# Fitting a nanobody to a DUF933 domain

How can a binder grip a surface that mixes oily side chains, charged groups and the backbone of a β-strand? Each calls for different chemistry, and a nanobody must supply it within a small space. The target here is a DUF933 domain-containing protein from Hamiltosporidium. All structures and binding effects below come from computation, not experiment.

Target sequence: MVRMGCGVLDLITYFTVGKDEVRSWKIRNKTLLPQAGGVIHTDFEKYFVAAEVFNYKDLHELGSEVEVRKKGKCYTKGKMYVVEDGDIIHFKFNAPKGGGGGKK

Starting nanobody: EVQLAESGGGLVEPGGSLRLSCAASGRTFSRLDMGWGRQAPGKQRELVATIETGGSTNYVDSVKGRFTISRDNAKNTVYLQMNSLKPEDTAVYYCNAERDIPFGIGLISWGQGTQVTVSS

Backbone model:
Amino acid sequence: MVRMGCGVLDLITYFTVGKDEVRSWKIRNKTLLPQAGGVIHTDFEKYFVAAEVFNYKDLHELGSEVEVRKKGKCYTKGKMYVVEDGDIIHFKFNAPKGGGGGKK
Amino acid sequence: EVQLAESGGGLVEPGGSLRLSCAASGRTFSRLDMGWGRQAPGKQRELVATIETGGSTNYVDSVKGRFTISRDNAKNTVYLQMNSLKPEDTAVYYCNAERDIPFGIGLISWGQGTQVTVSS
């Protein structure tokens, strides 16, 4: 069989890292950043602004996010970036608009 | 919720300078990462500069060395000093505030914007 079953086993993992927590997310290979954000919340795909991205291999090698940034291994990526397995992503989304222009 | 009001935009000749100010109102300014973005005609809004609560700054390459972001937590104000302005810097400039939520996700709120036009 030349290919694995369509949509089965073609998943990769990216991570989001907070102050005291790490979360993993499964997405299909070849997923763009906004679509990857949509896995976290369905509205995030349309609210995507940008993301800071580094890979867990660099984090492991360099020991901390601070060192990763000092060595230039943390990149700001836009909507056309294809997420790679092991990416650690700090998404920046537009906040949902609450009251609008303050008219009322 | 935070409200953001930008000022200081205007028309300037190439090579000139402008200083943008952003006044923030709300109870959480000192806990927010602040920044500036811009949207040129026909283009998507892009982040330009950020300043973290601890004072660390970041800039896109196109403005490094020309723009300086700073904050004054006592005045709830963030500034963007723009030097050596170029026509390509023409855009509406928006102040932003980033609130972190669980898992290191940033939610960005934007101000209403101030127009910067660089032309002769």

Numbering runs sequentially along each chain rather than following an antibody scheme. Each mutant is compared with the parent, the best design so far.

## 1. E98Y and G104Q

In the binder's CDR3 loop, Glu98 forms a salt bridge with target Lys92, while Gly104 grazes target Val17, Gly18, His90 and Phe91. What happens when both grow larger?

Prediction: Computed binding goes down sharply, and no reliable pose emerges. Lost charge pairing or crowding at 104 could be responsible.

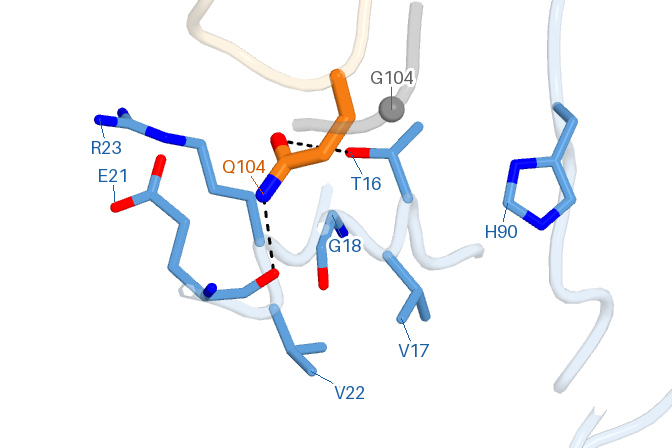
G104Q near target Val17, Gly18 and His90, with the old side chain gray, the new one orange and target residues blue. These views use one predicted model apiece and draw its polar contacts as dashes; some don't hold up in repeat predictions, and the text doesn't count them.

## 2. G104P and I105V

Next to Gly104, binder Ile105 rests against target Ile40, Phe44 and Phe93. How does a stiffer loop with a shorter side chain at 105 fare?

Prediction: This mutant is a far poorer predicted binder. Pro104 meets target Thr16, Val17 and Gly18, but Val105 reaches only Phe93. Proline may distort the loop, and valine may underfill the hydrophobic patch.

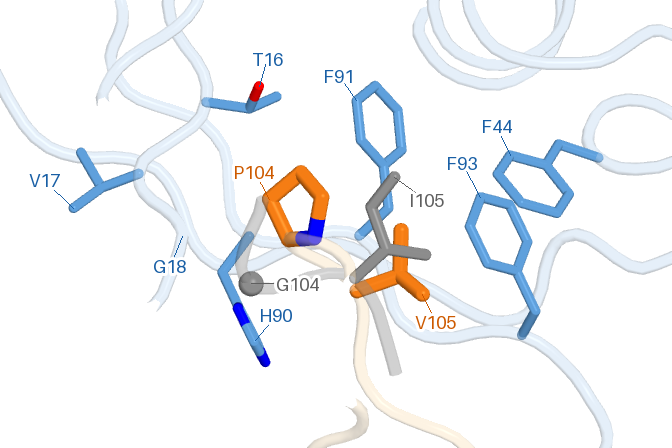
I105V and G104P with target Thr16, Val17, Phe44 and Phe93.

## 3. N58L and I108L

Asn58 in CDR2 brushes target Glu52. Ile108 in CDR3 lies against target Val49 and Lys92 and makes backbone hydrogen bonds with Phe93 and Ala95. What does leucine do at both positions?

Prediction: The pair is expected to help and becomes the parent. Leu58 settles against target Glu52 and Cys74, while Leu108 keeps the existing contacts. Binder Leu47 and Val60 gain packing on target Ala50 and Thr76, respectively, and the binder's own Glu52 pairs with target Arg69. Broader contact may explain the gain, though neither substitution is tested alone.

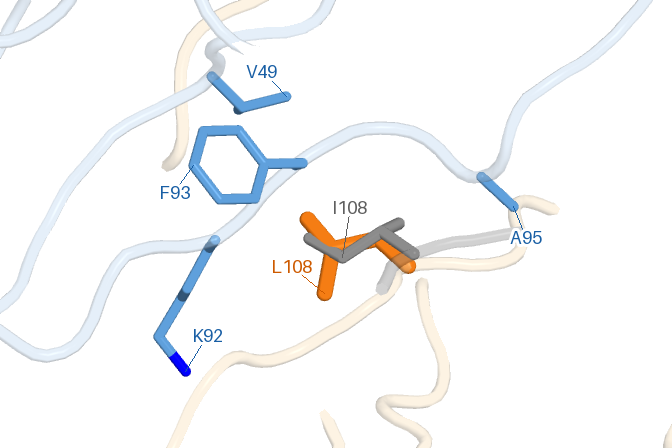
I108L with target Val49, Lys92, Phe93 and Ala95.

## 4. G104A

In the new parent, the backbone of Gly104 hydrogen-bonds to target His90. What does adding one methyl group do?

Prediction: Computed binding falls steeply, and the pose shifts. Ala104 lands on target Phe44, Phe91 and Phe93, while binder Ile105 leaves target Ile40 and binder Leu47 leaves target Val49 and Lys92. The loop may need a backbone shape or close fit that only glycine allows.

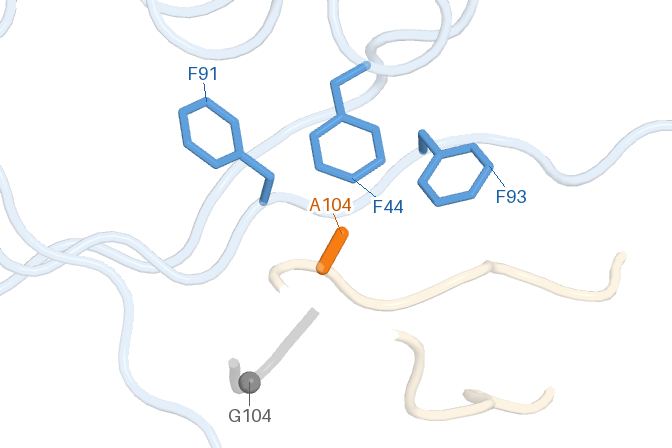
G104A near target Phe44, Phe91 and Phe93, with the old binder laid onto the new pose.

## 5. Y59T, L107M and L108H

Binder Tyr59 and Leu107 lightly touch target Thr76 and Phe93, respectively. Leu108 covers target Val49 and Lys92. How do these three substitutions affect the fit?

Prediction: They are expected to hurt badly, leaving no dependable pose. Polar histidine may suit the surface under Leu108 poorly, but the effects cannot be separated.

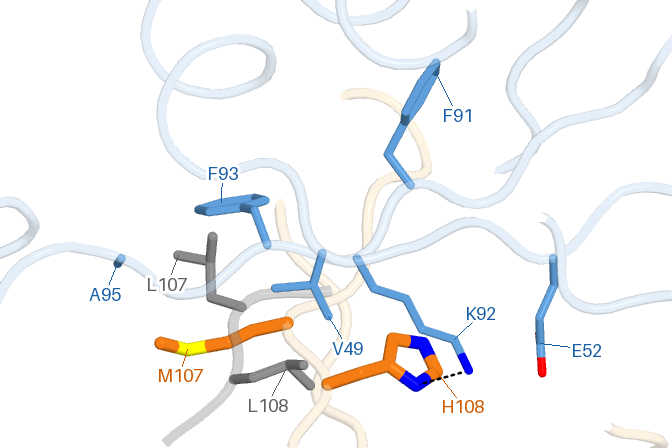
L108H and L107M near target Val49, Lys92, Phe93 and Ala95.

## 6. G104T

Gly104 meets target His90 through its backbone. What happens with threonine, which offers a hydroxyl group?

Prediction: The substitution is predicted to diminish binding greatly. Thr104 keeps the His90 bond, adds one to target Thr16 and packs along Thr16, Val17 and Gly18, while binder Leu47 loses target Lys92. The added contacts do not explain the drop; strain in the loop might.

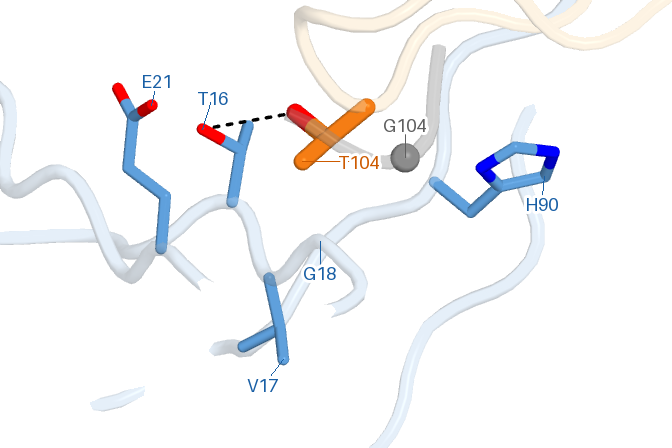
G104T with target Thr16, Val17, Gly18 and His90.

## 7. L58F and Y59F

Binder Leu58 sits against target Glu52 and Cys74, and Tyr59 skims Thr76. What does a pair of phenylalanines do?

Prediction: Computed binding goes down. Phe58 keeps target Glu52 but trades Cys74 for Arg69, and Phe59 remains peripheral. A flat ring may fit here less well than leucine, although the lost hydroxyl at 59 could also matter.

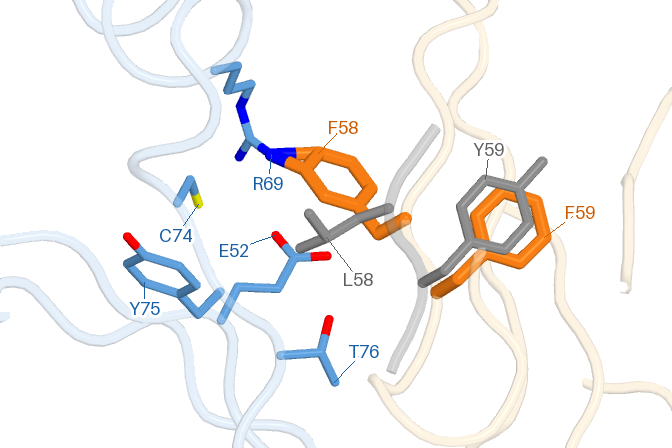
L58F and Y59F with target Glu52, Arg69, Cys74 and Thr76.

## 8. S56D, E98I and F103H

Binder Ser56 grazes target Arg69, Glu98 pairs with Lys92, and Phe103 lies on Glu21 and Arg23. What follows from rearranging the polar groups?

Prediction: The mutant is a poorer predicted binder. His103 hydrogen-bonds to target Thr16, Glu21 and Arg23, but Asp56 finds no lasting partner, Ile98 cannot form the salt bridge, and Gly104 loses its bond to target His90. The new bonds perhaps fail to repay those losses.

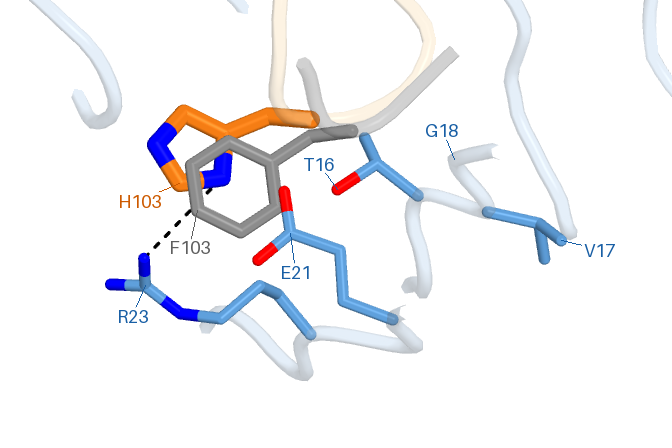
F103H with target Thr16, Glu21 and Arg23.

## 9. F103L and L108I

Binder Phe103 contacts target Glu21 and Arg23, and Leu108 contacts Val49 and Lys92. How much do these hydrophobic swaps matter?

Prediction: Computed binding is about unchanged, so the parent stays. Leu103 keeps both partners, Ile108 exchanges target Val49 for Phe93, and Gly104 loses its bond to target His90. Both substitutions could be neutral, or they could cancel.

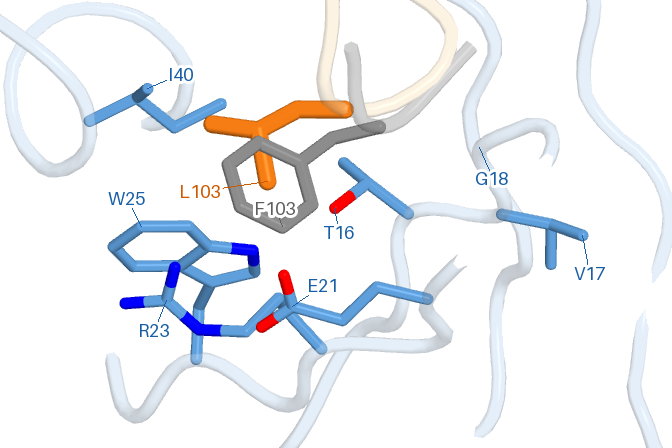
F103L with target Glu21, Arg23 and Trp25.

## 10. L58F and Y59I

Binder Leu58 rests on target Glu52 and Cys74, with Tyr59 just reaching Thr76. What if the ring sits at 58 and an aliphatic side chain at 59?

Prediction: This combination is expected to hurt. Phe58 makes only glancing contacts and Ile59 none that last, while binder Leu47 and Val60 lose target Lys92 and Thr76, respectively. Both Phe58 mutants suggest a poor fit for the ring, but both also remove Tyr59.

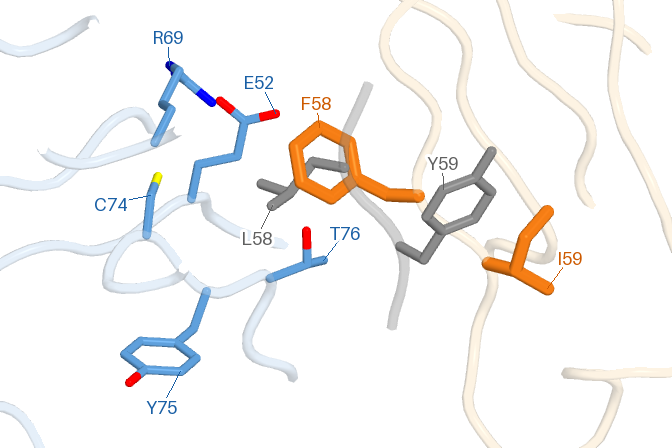
L58F and Y59I near target Glu52, Cys74 and Thr76.

## 11. S56N, Y59F and G106F

Binder Ser56 and Tyr59 skim target Arg69 and Thr76, respectively, while Gly106 makes backbone hydrogen bonds with target Phe91 and Phe93. How does a mutant with a ring along this strand fare?

Prediction: Computed binding drops a long way. Phe106 keeps the backbone bonds and leans on target His90 and Lys92, but Gly104 loses its His90 bond. Asn56 only brushes target Val66 and Lys70, and Phe59 changes little. Crowding at 106 is a plausible but unisolated cause.

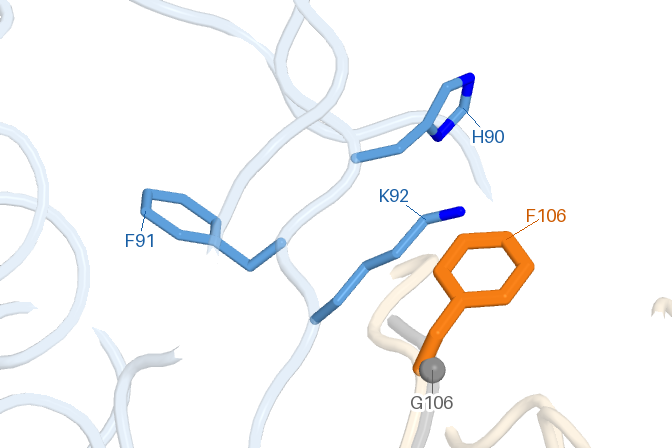
G106F with target His90, Phe91 and Lys92.

## 12. L58V and L108I

Binder Leu58 touches target Glu52 and Cys74, and Leu108 touches Val49 and Lys92. What happens when both side chains branch closer to the backbone?

Prediction: The pair is predicted to diminish binding. Val58 keeps Glu52 but loses Cys74, while Ile108 retains the same partners. Valine's shorter reach may contribute, as may isoleucine's different shape.

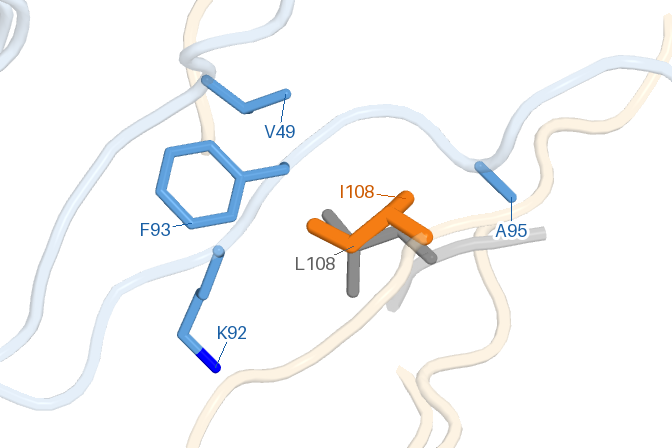
L108I with target Val49, Lys92, Phe93 and Ala95.

## 13. G104A, I105V and L108T

Binder Gly104 bonds to target His90, Ile105 covers Ile40, Phe44 and Phe93, and Leu108 covers Val49 and Lys92. How do three small replacements behave together?

Prediction: The mutant is a much poorer predicted binder, with no trustworthy pose. G104A is already costly alone, and reduced hydrophobic packing at 105 and 108 may add to that.

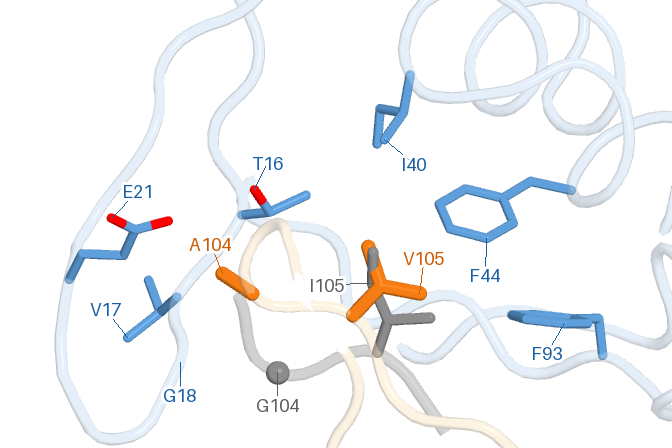
G104A and I105V near target Val17, Ile40, Phe44 and Phe93.

## 14. F103I and G104F

Binder Phe103 lies on target Glu21 and Arg23, and Gly104 bonds to His90. What if the ring moves one position along?

Prediction: The move is expected to hurt severely. Phe104 packs against target Val17 and Gly18 and keeps the His90 bond, while Ile103 merely grazes Thr16. Losing glycine again seems costly, possibly compounded by the lost packing at 103.

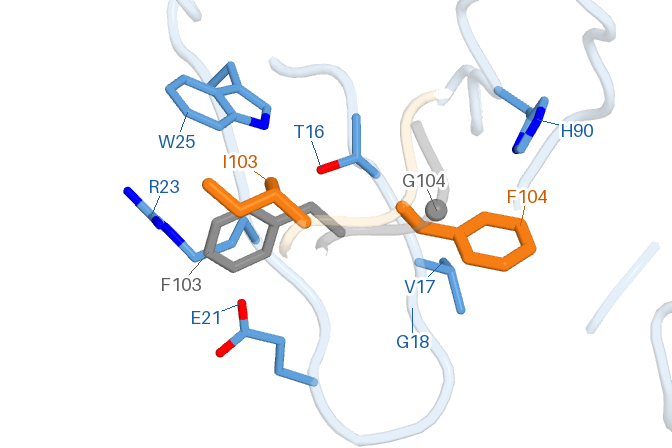
G104F and F103I with target Val17, Gly18, Arg23 and His90.

## 15. F103L

The ring of binder Phe103 spans target Glu21 and Arg23. What does leucine do here on its own?

Prediction: It is predicted to boost binding, and this mutant becomes the parent. Leu103 packs only on Arg23, so the contacts offer no clear explanation; a smaller hydrophobic group may simply sit more easily. In hindsight, L108I probably offsets this gain in mutant 9.

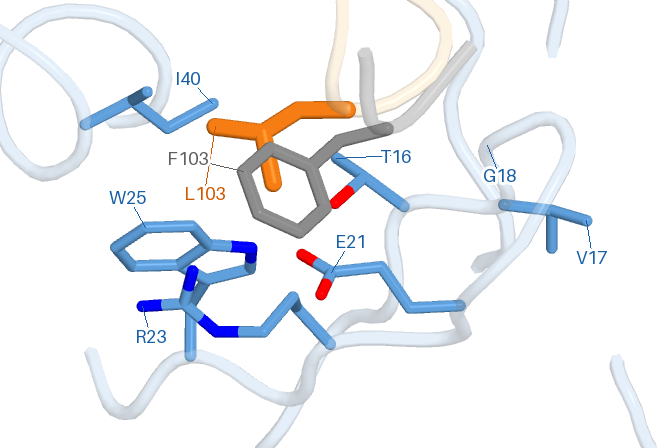
F103L with target Glu21, Arg23 and Trp25.

## 16. L58V and L103G

In this parent, binder Leu58 contacts target Glu52, Cys74 and Thr76, and Leu103 contacts Arg23. What does trimming both do?

Prediction: Computed binding goes down markedly. Val58 keeps those partners and adds target Tyr75, but Gly103 only skims Thr16 and Gly18, and binder Ile105 loses target Ile40. A side chain at 103 may help seat the loop, though valine could share the blame.

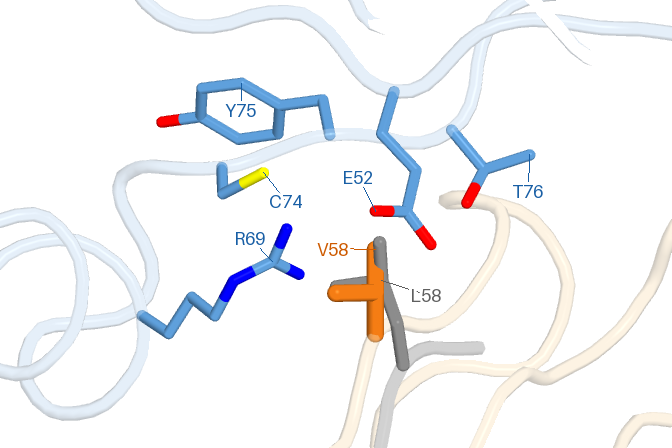
L58V with target Glu52, Cys74, Tyr75 and Thr76.

## 17. D33N, S56Y and D100L

Binder Asp33 in CDR1 has no stable target partner, Ser56 grazes target Arg69, and Asp100 grazes His90. What comes of removing two negative charges and adding a ring?

Prediction: The mutant is a better predicted binder and is carried forward, although Gly104 loses its bond to target His90. Tyr56 packs against target Arg69, a pairing that suits an aromatic ring. Asn33 and Leu100 gain no contacts, but the charge changes may still contribute, so tyrosine cannot take sole credit.

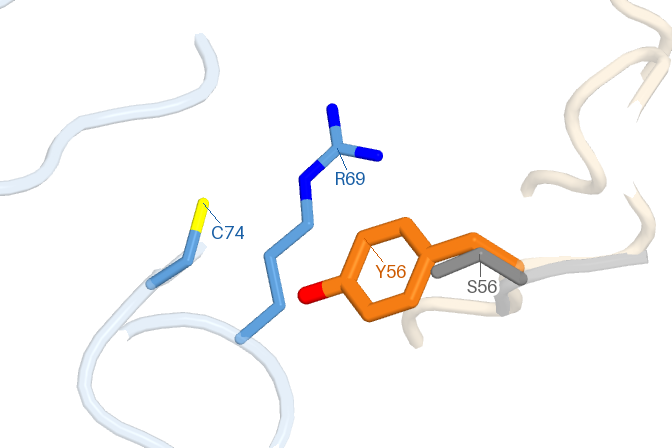
S56Y with target Arg69 and Cys74.

## What this target wants

Mutant 17 is the best overall, carrying D33N, S56Y, N58L, D100L, F103L and I108L. It is a far better predicted binder than the starting nanobody, with a confidently modelled interface.

Final nanobody: EVQLAESGGGLVEPGGSLRLSCAASGRTFSRLNMGWGRQAPGKQRELVATIETGGYTLYVDSVKGRFTISRDNAKNTVYLQMNSLKPEDTAVYYCNAERLIPLGIGLLSWGQGTQVTVSS

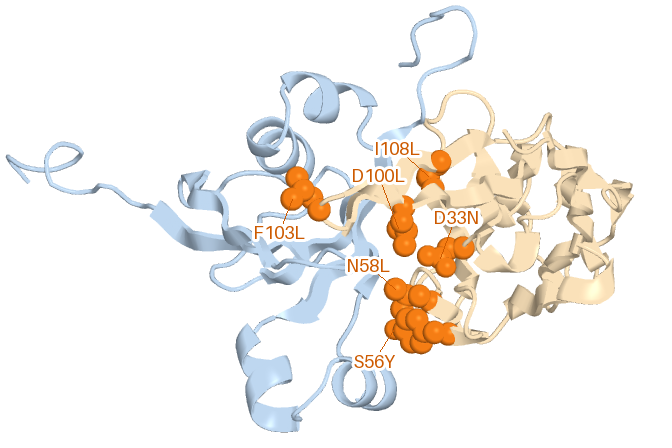
The final complex, with the target pale blue, the binder pale orange and side chains that differ from the start as orange spheres.

The predictions favor a CDR3 that pairs its backbone with the target's, through binder Gly106 and Leu108 against target Phe91, Phe93 and Ala95. Around that pairing they favor aliphatic side chains: Leu103 on target Arg23 and Trp25, Ile105 on Ile40, Phe44 and Phe93, and Leu108 on Val49, Lys92 and Phe93. Binder Glu98 supplies a negative charge for target Lys92.

In CDR2, the favored design places Leu58 on target Glu52 and Cys74, with aromatic Tyr56 and acidic Glu52 of the binder facing target Arg69. The framework adds Leu47 over target Val49, Ala50 and Lys92, plus hydrogen bonds from Gln44 and Trp110 to target Lys79 and Asn94, respectively.

Above all, the predictions favor keeping binder Gly104: every mutant that replaces it fares far worse, even with added contacts. On weaker evidence from combined substitutions, they disfavor bulk at 106, valine at 105, polar residues at 108, phenylalanine or valine at 58, and the loss of Glu98, Tyr59 or the side chain at 103.